# Substitutions in a nanobody designed against a Lactovum miscens DUF3284 protein

The target, a DUF3284 domain-containing protein from Lactovum miscens: MKFKKTINAPQQYIFDKVIESVLFDIERSINRKLNAKVLQGFEYQKVISGRDASTIKIDEVTIPSVYAFSTETPTGYYTTRWEFKNVSEAQTEIFINESMKAKSLMQVTNNFIMRAFMQQAKKRSMQAMLDKMVESYKKGGA

The starting nanobody: QVQLVESGGGLVQVGGSLRLSCVVSGSTFSDSYVGWYRQAPGKRREMVADIGSDGDTNYAGSVKGRFTISRDNAKKTSYLQMNNVKPEDTGVYYCRLLYNGSYWGQGTQVTVSS

The two are predicted to dock like this:
């Protein structure tokens, strides 16, 4: 999946909000309070549903331009990379590249239709999150 | 420059004990996360234990109750106390520092003999 959007907020602001969300999710998932300085290299498990869990690795945190992580689930490996670039003082282009490798051929062939549906839902979720961050910036800055 | 030097590895009998040390230089230690990882032959490197700046600890299920991680901020040192060791604990043990990046030591061999 590839997702690209221009956001009406400065690069540092949006990057910080994304990292804030990551730190909040880690605290809620495993009750460990981190900060951005210790985030790169950190690994944790997050329960998906019932007994299923994923292992998340924070692969790169380059302030304020790159956030990348990897997720291992029972069925596959996912790698997600967020790249941030100012296009002006008040506008940031965000590029998100996500790839997936299934652990078996049977899972790949059986999940084609579901994968397309999940990608669309994921794009909507990412858009909603970014819209809230922009809203917070306008209220704080305006 | 950040350097991590592990020590205390060696041969240990099944059921025995061993203490590993990791001395850190060239970085702020007191605000860091320190982790111990291990790699058995033919396997991926796996987390064993970690300890946060506030002393909060986390352990892999396979070592919980047998291993204890600690830190001494004055000496910039982390310890991994390995008790009741098992053959599956054999491997190279690595210290890792998380602070403005991720840094690894060169590793120390632990071999558990029956």
């Amino acid at each position: 999946m590839k997702f690209k959007k221009t956001i009406n907020a400065p690069q540092q602001y949006i990057f910080d909000k994304v990292i804030e969300s990551v730190l909040f999710d880690i605290e809620r998932s495993i009750n460990r309070k981190l900060n951005a300085k210790v985030l790169q290299g950190f690994e944790y498990q997050k329960v998906i549903s019932g007994r299923d869990a994923s292992t998340i690795k924070i692969d790169e945190v380059t302030i304020p331009s790159v956030y990348a992580f990897s997720t291992e689930t029972p069925t596959g490996y996912y790698t997600t990379r967020w790249e941030f670039k100012n296009v002006s003082e008040a506008q940031t282009e965000i590029f998100i590249n996500e790839s997936m490798k299934a652990k078996s051929l049977m899972q790949v062939t059986n999940n084609f239709i579901m994968r397309a549906f999940m990608q669309q839902a994921k794009k909507r979720s990412m858009q909603a999150m970014l819209d809230k961050m922009v809203e917070s910036y306008k209220k704080g800055g305006a | 420059q950040v350097q991590l030097v592990e020590s205390g590895g060696g041969l240990v009998q099944v059921g025995g004990s061993l203490r590993l040390s990791c001395v850190v230089s060239g970085s702020t230690f007191s605000d860091s996360y320190v982790g111990w990882y291990r790699q058995a032959p033919g396997k991926r490197r796996e987390m064993v234990a970690d300890i946060g700046s506030d002393g909060d600890t986390n352990y892999a299920g396979s070592v919980k109750g047998r291993f204890t991680i600690s830190r001494d901020n004055a000496k910039k040192t982390s310890y991994l106390q390995m008790n009741n060791v098992k053959p599956e604990d054999t491997g190279v043990y690595y210290c890792r520092l998380l602070y403005n990046g991720s840094y690894w030591g060169q590793g120390t061999q632990v071999t558990v003999s029956s």

The site spans target loop residues, including Arg32, Leu34, Lys37 and Val38, and strand residues, including Gly41, Phe42, Glu43 and Glu72. The nanobody, numbered sequentially, meets it with all three CDRs and with framework Arg44, which forms a salt bridge to target Glu72. All structures and binding effects here are computed, not measured.

Each trial alters the baseline, the best design so far.

## 1. N58W

Binder Asn58, in CDR2, only grazes target Arg32. N58W probably improves binding and becomes the baseline.

The tryptophan is just as peripheral. Elsewhere, binder Met47 settles against target Glu43, while binder Asp56 loses a backbone hydrogen bond to Arg32. The benefit may come from a small adjustment across the interface.

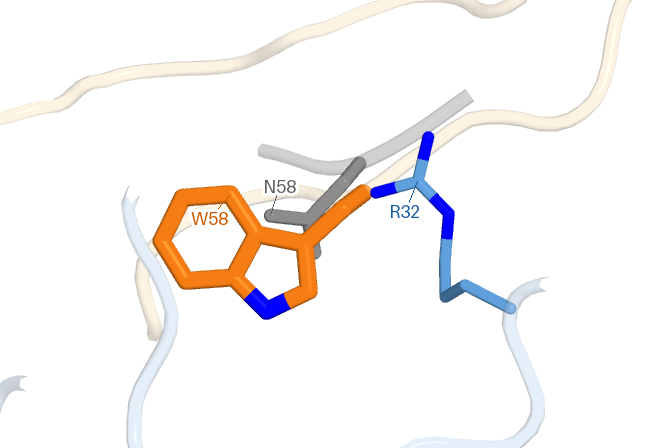
N58W beside target Arg32, with the old side chain in gray, the new one in orange and the target in blue. Here and below, any dashes link polar atoms that lie close in one sampled model; the text counts only contacts that most of the models share.

## 2. D50G/S102T

Binder Asp50, in CDR2, forms a salt bridge with target Arg32, and Ser102, in CDR3, brushes target Gln40 and Gly41. The variant is predicted to perform far worse than the baseline.

It has no reliable bound arrangement. Removing the carboxylate that pairs with Arg32 is the likelier cause, although the threonine could contribute.

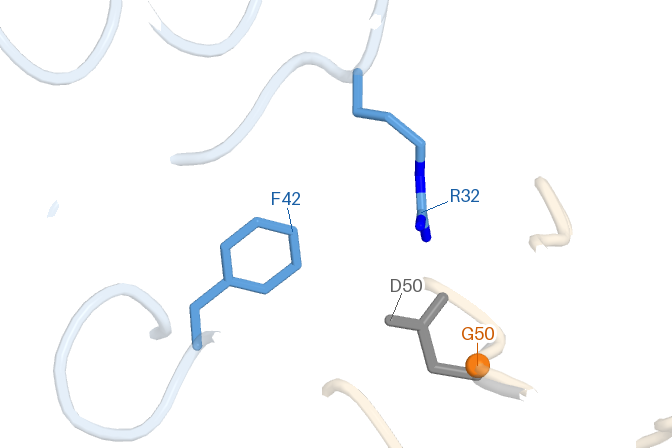
D50G with target Arg32 and Phe42, the variant laid onto the earlier design's pose.

## 3. D31E/T57S

Binder Asp31, in CDR1, lies at the fringe of target Val38, and Thr57, in CDR2, at the fringe of target Arg32. Predicted binding is stronger than the baseline's, and both substitutions are kept.

These conservative replacements remain marginal to the interface, so the contacts do not explain the gain.

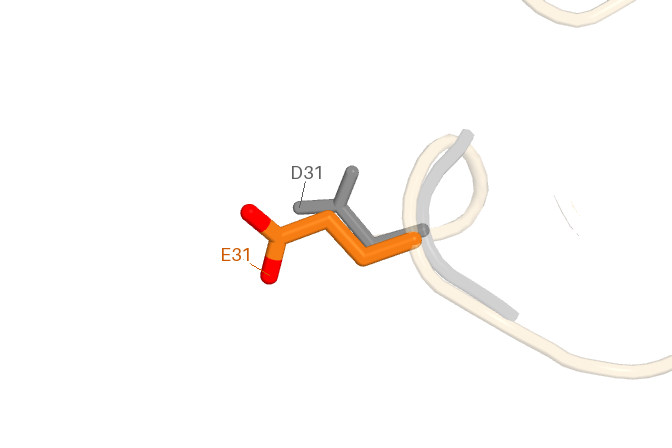
D31E, with no target residue close enough to be drawn.

## 4. L98N/G101R

In CDR3, binder Leu98 rests against target Val38, Gly41 and Phe42, while Gly101 skims target Lys37 and Gln40. Predicted affinity falls sharply, and the pair is discarded.

The complex cannot be modelled with confidence. Asparagine is close to leucine in size, but its polar amide probably suits this hydrophobic patch poorly. Arginine could also crowd the loop or repel Lys37.

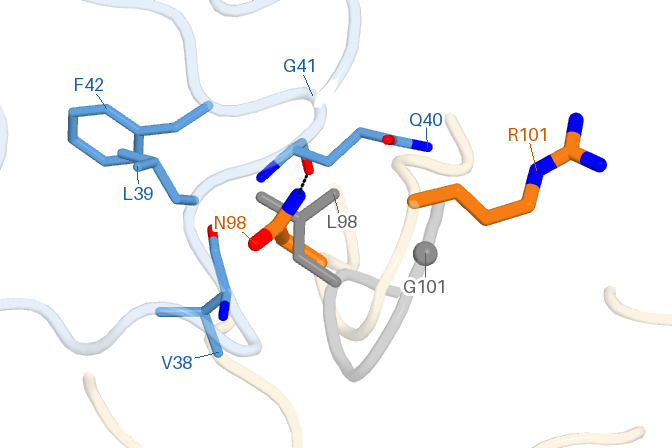
L98N/G101R beside the target stretch from Val38 to Phe42.

## 5. Y33V/S102D

Binder Tyr33, in CDR1, hydrogen-bonds to target Arg32 and lies against it and against Leu34, Val38 and Phe42. Binder Ser102 sits lightly beside target Gln40 and Gly41. The pair is predicted to leave the nanobody a much poorer binder than the baseline.

No dependable pose emerges. Valine may be too short to reach the hydrophobic patch, or aspartate may bring an unpaired charge to the interface edge.

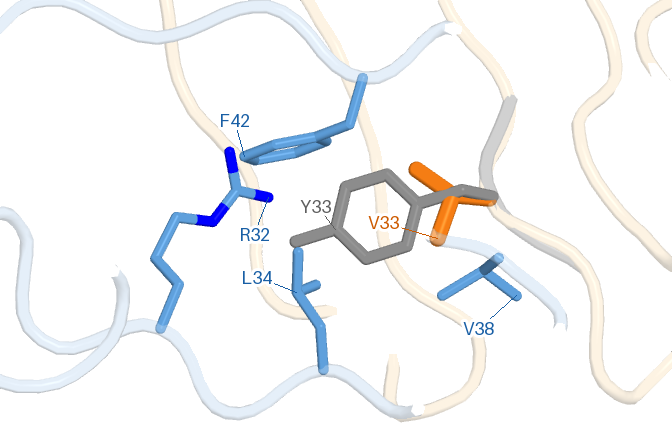
Y33V with target Arg32, Leu34, Val38 and Phe42, the variant laid onto the earlier design's pose.

## 6. D50E/I51Y

Binder Asp50 pairs with target Arg32, while neighboring Ile51 makes no consistent target contact. D50E/I51Y probably impairs binding severely and is dropped.

Glu50 keeps the salt bridge, and Tyr51 stays off the target. Binder Trp58 now leans on Arg32, and binder Gly101 forms a backbone hydrogen bond with target Gln40. However, binder Tyr33 loses its hydrogen bond to Arg32 and its contact with target Phe42, and binder Tyr37 leaves target Glu43. The longer acid or the bulky ring may disturb the fit despite the preserved charge pair.

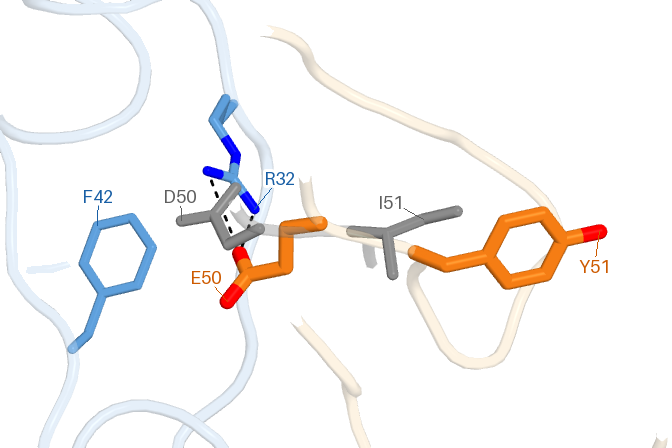
D50E/I51Y with target Arg32 and Phe42.

## 7. S57D/L98S

Binder Ser57 is at the margin of target Arg32, and Leu98 covers target Val38, Gly41 and Phe42. The variant is expected to perform far below the baseline.

Its placement on the target is uncertain. Both polar replacements of Leu98 have now accompanied a large loss, suggesting that the patch needs hydrophobic cover, though neither was tested alone.

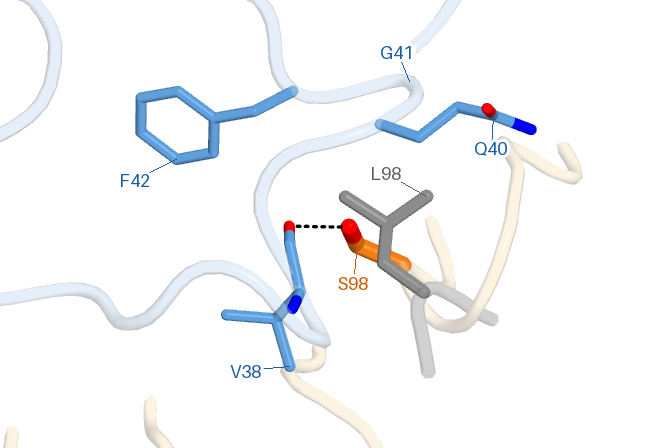
L98S with target Val38, Gln40, Gly41 and Phe42.

## 8. G52R/D56E

In CDR2, binder Gly52 just reaches target Arg32, and Asp56 forms a salt bridge with it. Modelled binding is far weaker, so the baseline stands.

There is no trustworthy complex to inspect. Glutamate preserves the charge at 56, so suspicion falls mainly on the bulky, positive Arg52 beside the target's own arginine. The longer acid may also fit poorly.

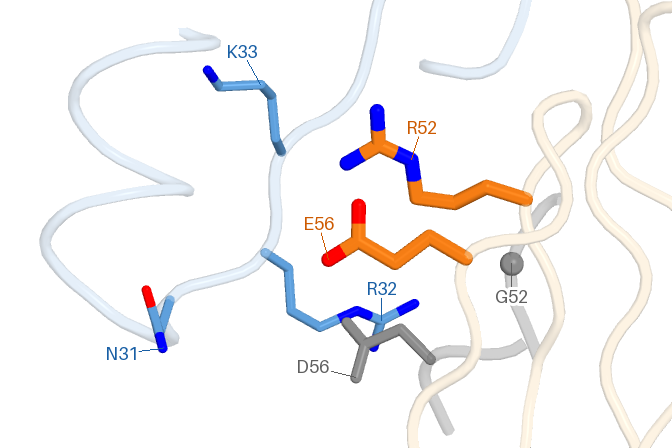
G52R/D56E with target Asn31, Arg32 and Lys33.

## 9. Y33F/R96H

Binder Tyr33 hydrogen-bonds to target Arg32 and covers the adjacent hydrophobic patch. Arg96, in CDR3, lies against target Gly41, hydrogen-bonds to its backbone and, in this baseline, forms a salt bridge with target Glu43. Computed affinity falls, and neither substitution is kept.

Phe33 retains Leu34, Val38 and Phe42 but, lacking the hydroxyl, lets go of Arg32. His96 only grazes Gly41, and binder Arg45 takes up a salt bridge with Glu43. The lost polar contacts may matter in this setting, but the two substitutions cannot be separated.

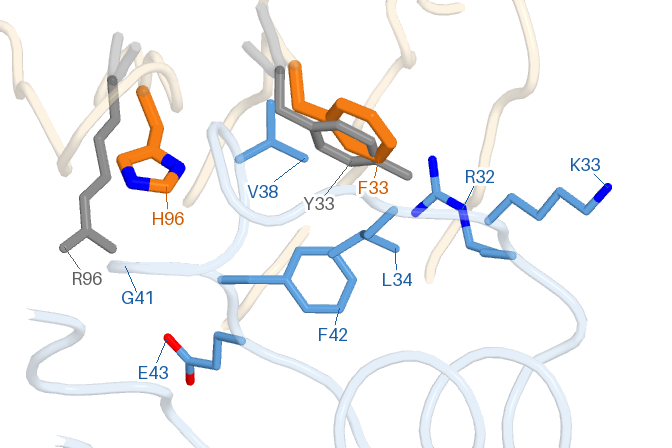
Y33F/R96H with target Arg32, Leu34, Val38, Gly41, Phe42 and Glu43.

## 10. N100W

Binder Asn100, in CDR3, makes a backbone-to-backbone hydrogen bond with target Lys37. N100W is predicted to leave binding essentially unchanged and is not adopted.

The hydrogen bond survives, as it needs no particular side chain. The indole adds contact with Lys37 and target Ile63, apparently without net benefit.

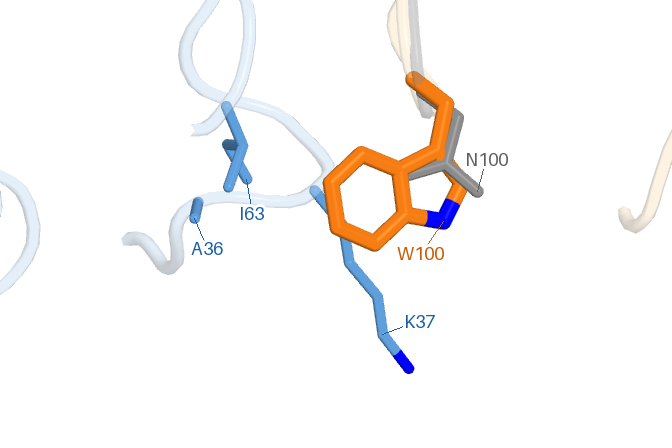
N100W with target Ala36, Lys37 and Ile63.

## 11. D56L

Binder Asp56 is one of the acids paired with target Arg32. D56L probably impairs binding and is set aside.

Leucine makes only glancing contact with Arg32. The cost could reflect the missing salt bridge in this baseline, or a nonpolar side chain placed beside a charged group.

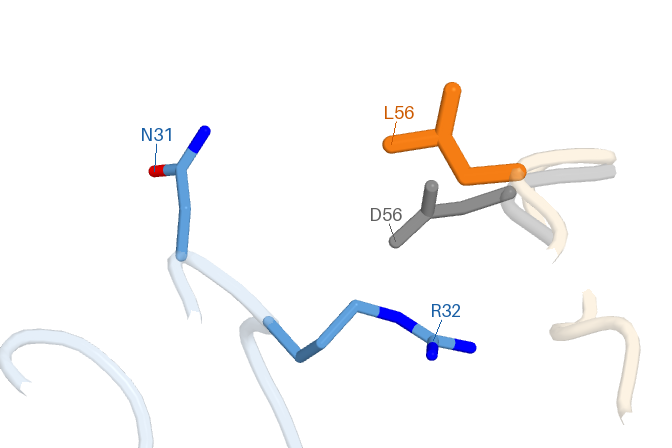
D56L with target Asn31 and Arg32.

## 12. Y33L/S102A

Binder Tyr33 spans target Arg32, Leu34, Val38 and Phe42, while Ser102 brushes target Gln40 and Gly41. The variant is predicted to outperform the baseline and replaces it.

Leu33 keeps only Val38 and Phe42, and Ala102 stays peripheral. Binder Arg96 also loses its interactions with target Gly41 and Glu43. The contacts therefore do not explain the gain, and neither substitution can take sole credit. Still, the tyrosine's hydrogen bond and those Arg96 contacts appear dispensable here, so their loss may not be the whole story in trial 9.

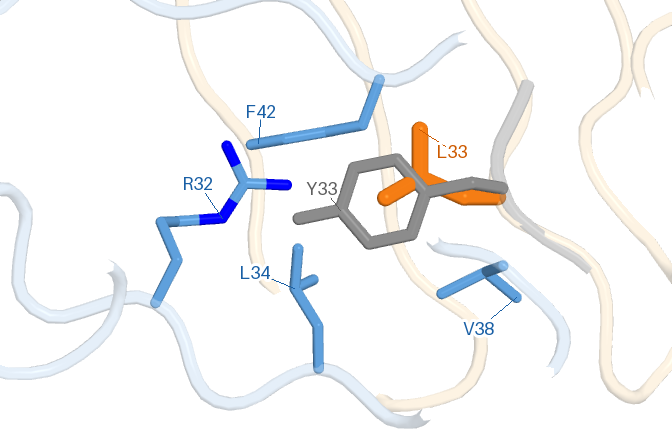
Y33L with target Arg32, Leu34, Val38 and Phe42.

## 13. D56S

Binder Asp56 still forms its salt bridge with target Arg32. Predicted binding for D56S is about equivalent to the baseline's, and the aspartate stays.

Serine hardly reaches Arg32, so this bridge seems optional, perhaps because binder Asp50 still supplies a countercharge. A small polar residue may suit the position better than leucine, although leucine was tried on an earlier baseline.

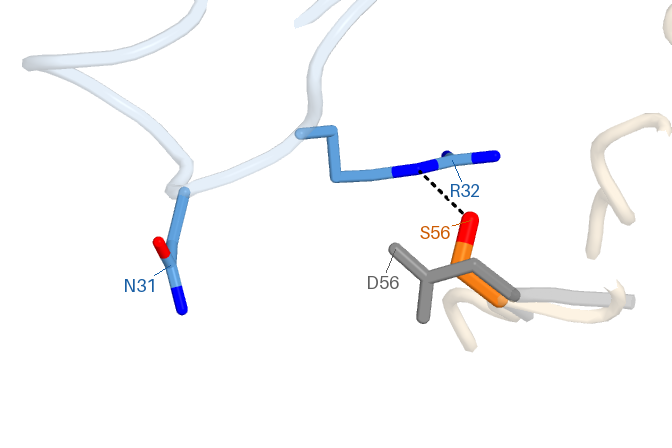
D56S with target Asn31 and Arg32.

## 14. S32A/D56S

Binder Ser32, in CDR1, grazes target Val38, and Asp56 pairs with target Arg32. Predicted affinity stays level, and the baseline is retained.

Ala32 remains marginal. This time Ser56 hydrogen-bonds to Arg32, including a bond involving backbone. Serine is tolerated with or without these bonds, which suggests that they add little.

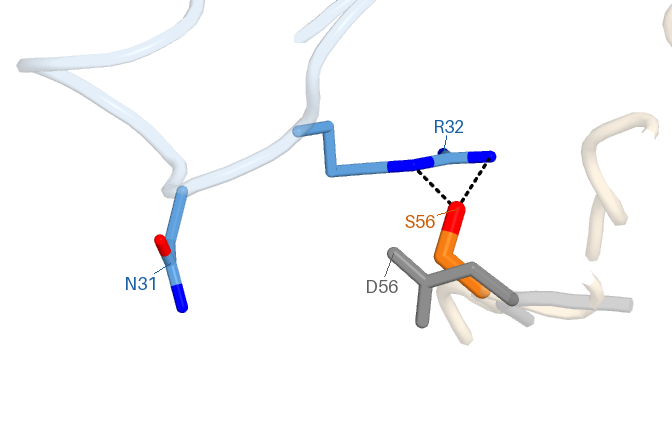
D56S with target Asn31 and Arg32.

## 15. Y99R

Binder Tyr99, in CDR3, lies against target Lys37. Y99R is predicted to make a much poorer binder and is rejected.

The nanobody shifts, leaving Arg99 in faint contact with target Glu43. Binder Asp50 presses closer against target Arg32, but the Arg44 bridge to target Glu72 breaks, and binder Met47 and Leu98 lose target Glu43 and Val38, respectively. An aromatic ring can lie along a lysine's aliphatic stem, whereas arginine probably repels its charge and unsettles the wider interface.

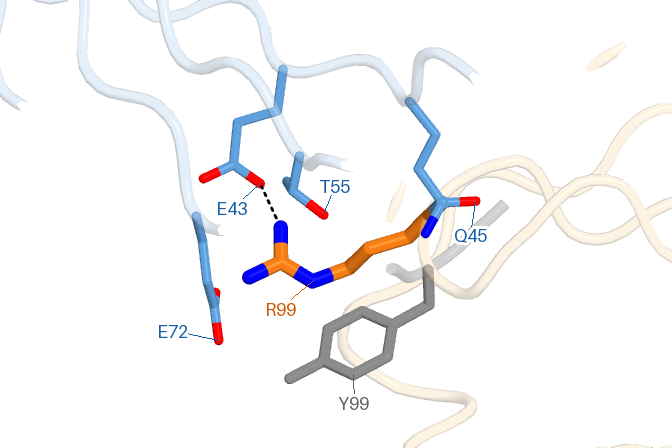
Y99R with target Glu43, Gln45, Thr55 and Glu72, the old binder laid onto the new pose.

## 16. S32A

Binder Ser32 sits at the edge of target Val38. On its own, S32A probably makes no difference to binding, and it is not kept.

Alanine makes the same slight contact, so the hydroxyl seems to contribute little.

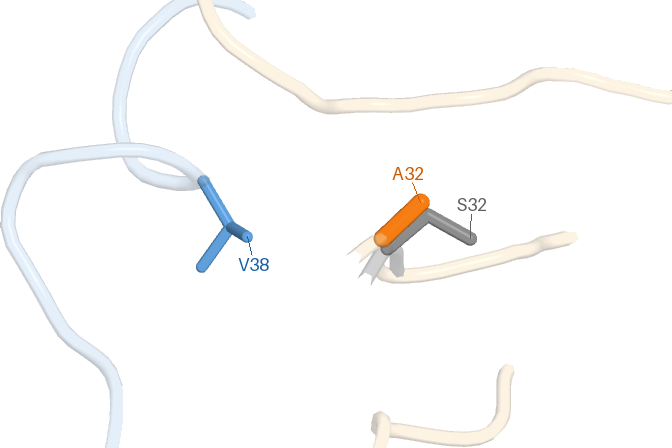
S32A with target Val38.

## What this target wants from a binder

The best design, from trial 12, carries D31E/Y33L/T57S/N58W/S102A: QVQLVESGGGLVQVGGSLRLSCVVSGSTFSESLVGWYRQAPGKRREMVADIGSDGDSWYAGSVKGRFTISRDNAKKTSYLQMNNVKPEDTGVYYCRLLYNGAYWGQGTQVTVSS

Its predicted binding is far better than the starting nanobody's, with moderate confidence in the modelled interface.

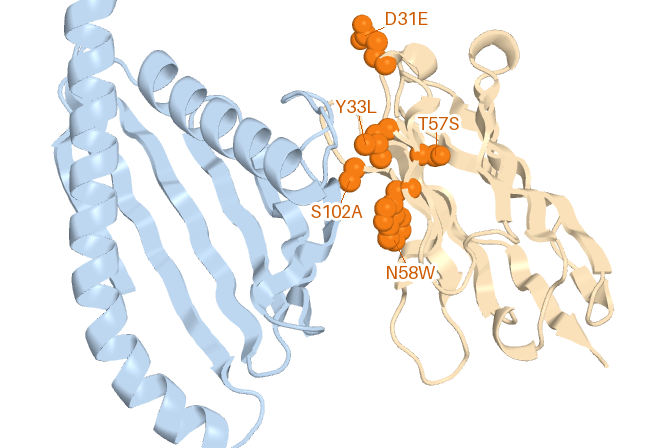
The final complex, with the target in pale blue, the binder in pale orange and side chains that differ from the start as orange spheres.

The predictions favor hydrophobic cover over target Val38 and Phe42, supplied by binder Leu33 and Leu98. They favor tyrosine at binder 99 against target Lys37, with a backbone hydrogen bond from position 100, where asparagine and tryptophan serve equally. Facing target Arg32, they favor keeping binder Asp50, while position 56 accepts aspartate or serine. Framework residues complete the interface: binder Arg44 pairs with target Glu72, and binder Tyr37 and Met47 meet target Glu43, though none of these was varied. Binder Glu31, Ser57, Trp58 and Ala102 accompany predicted gains while making little direct contact.

The clearest substitutions to avoid, each tested alone, are arginine at binder 99 and leucine at 56. Paired substitutions also argue, less directly, against polar residues at 98, valine at 33, removing or lengthening the acid at 50, and arginine at 52 or 101.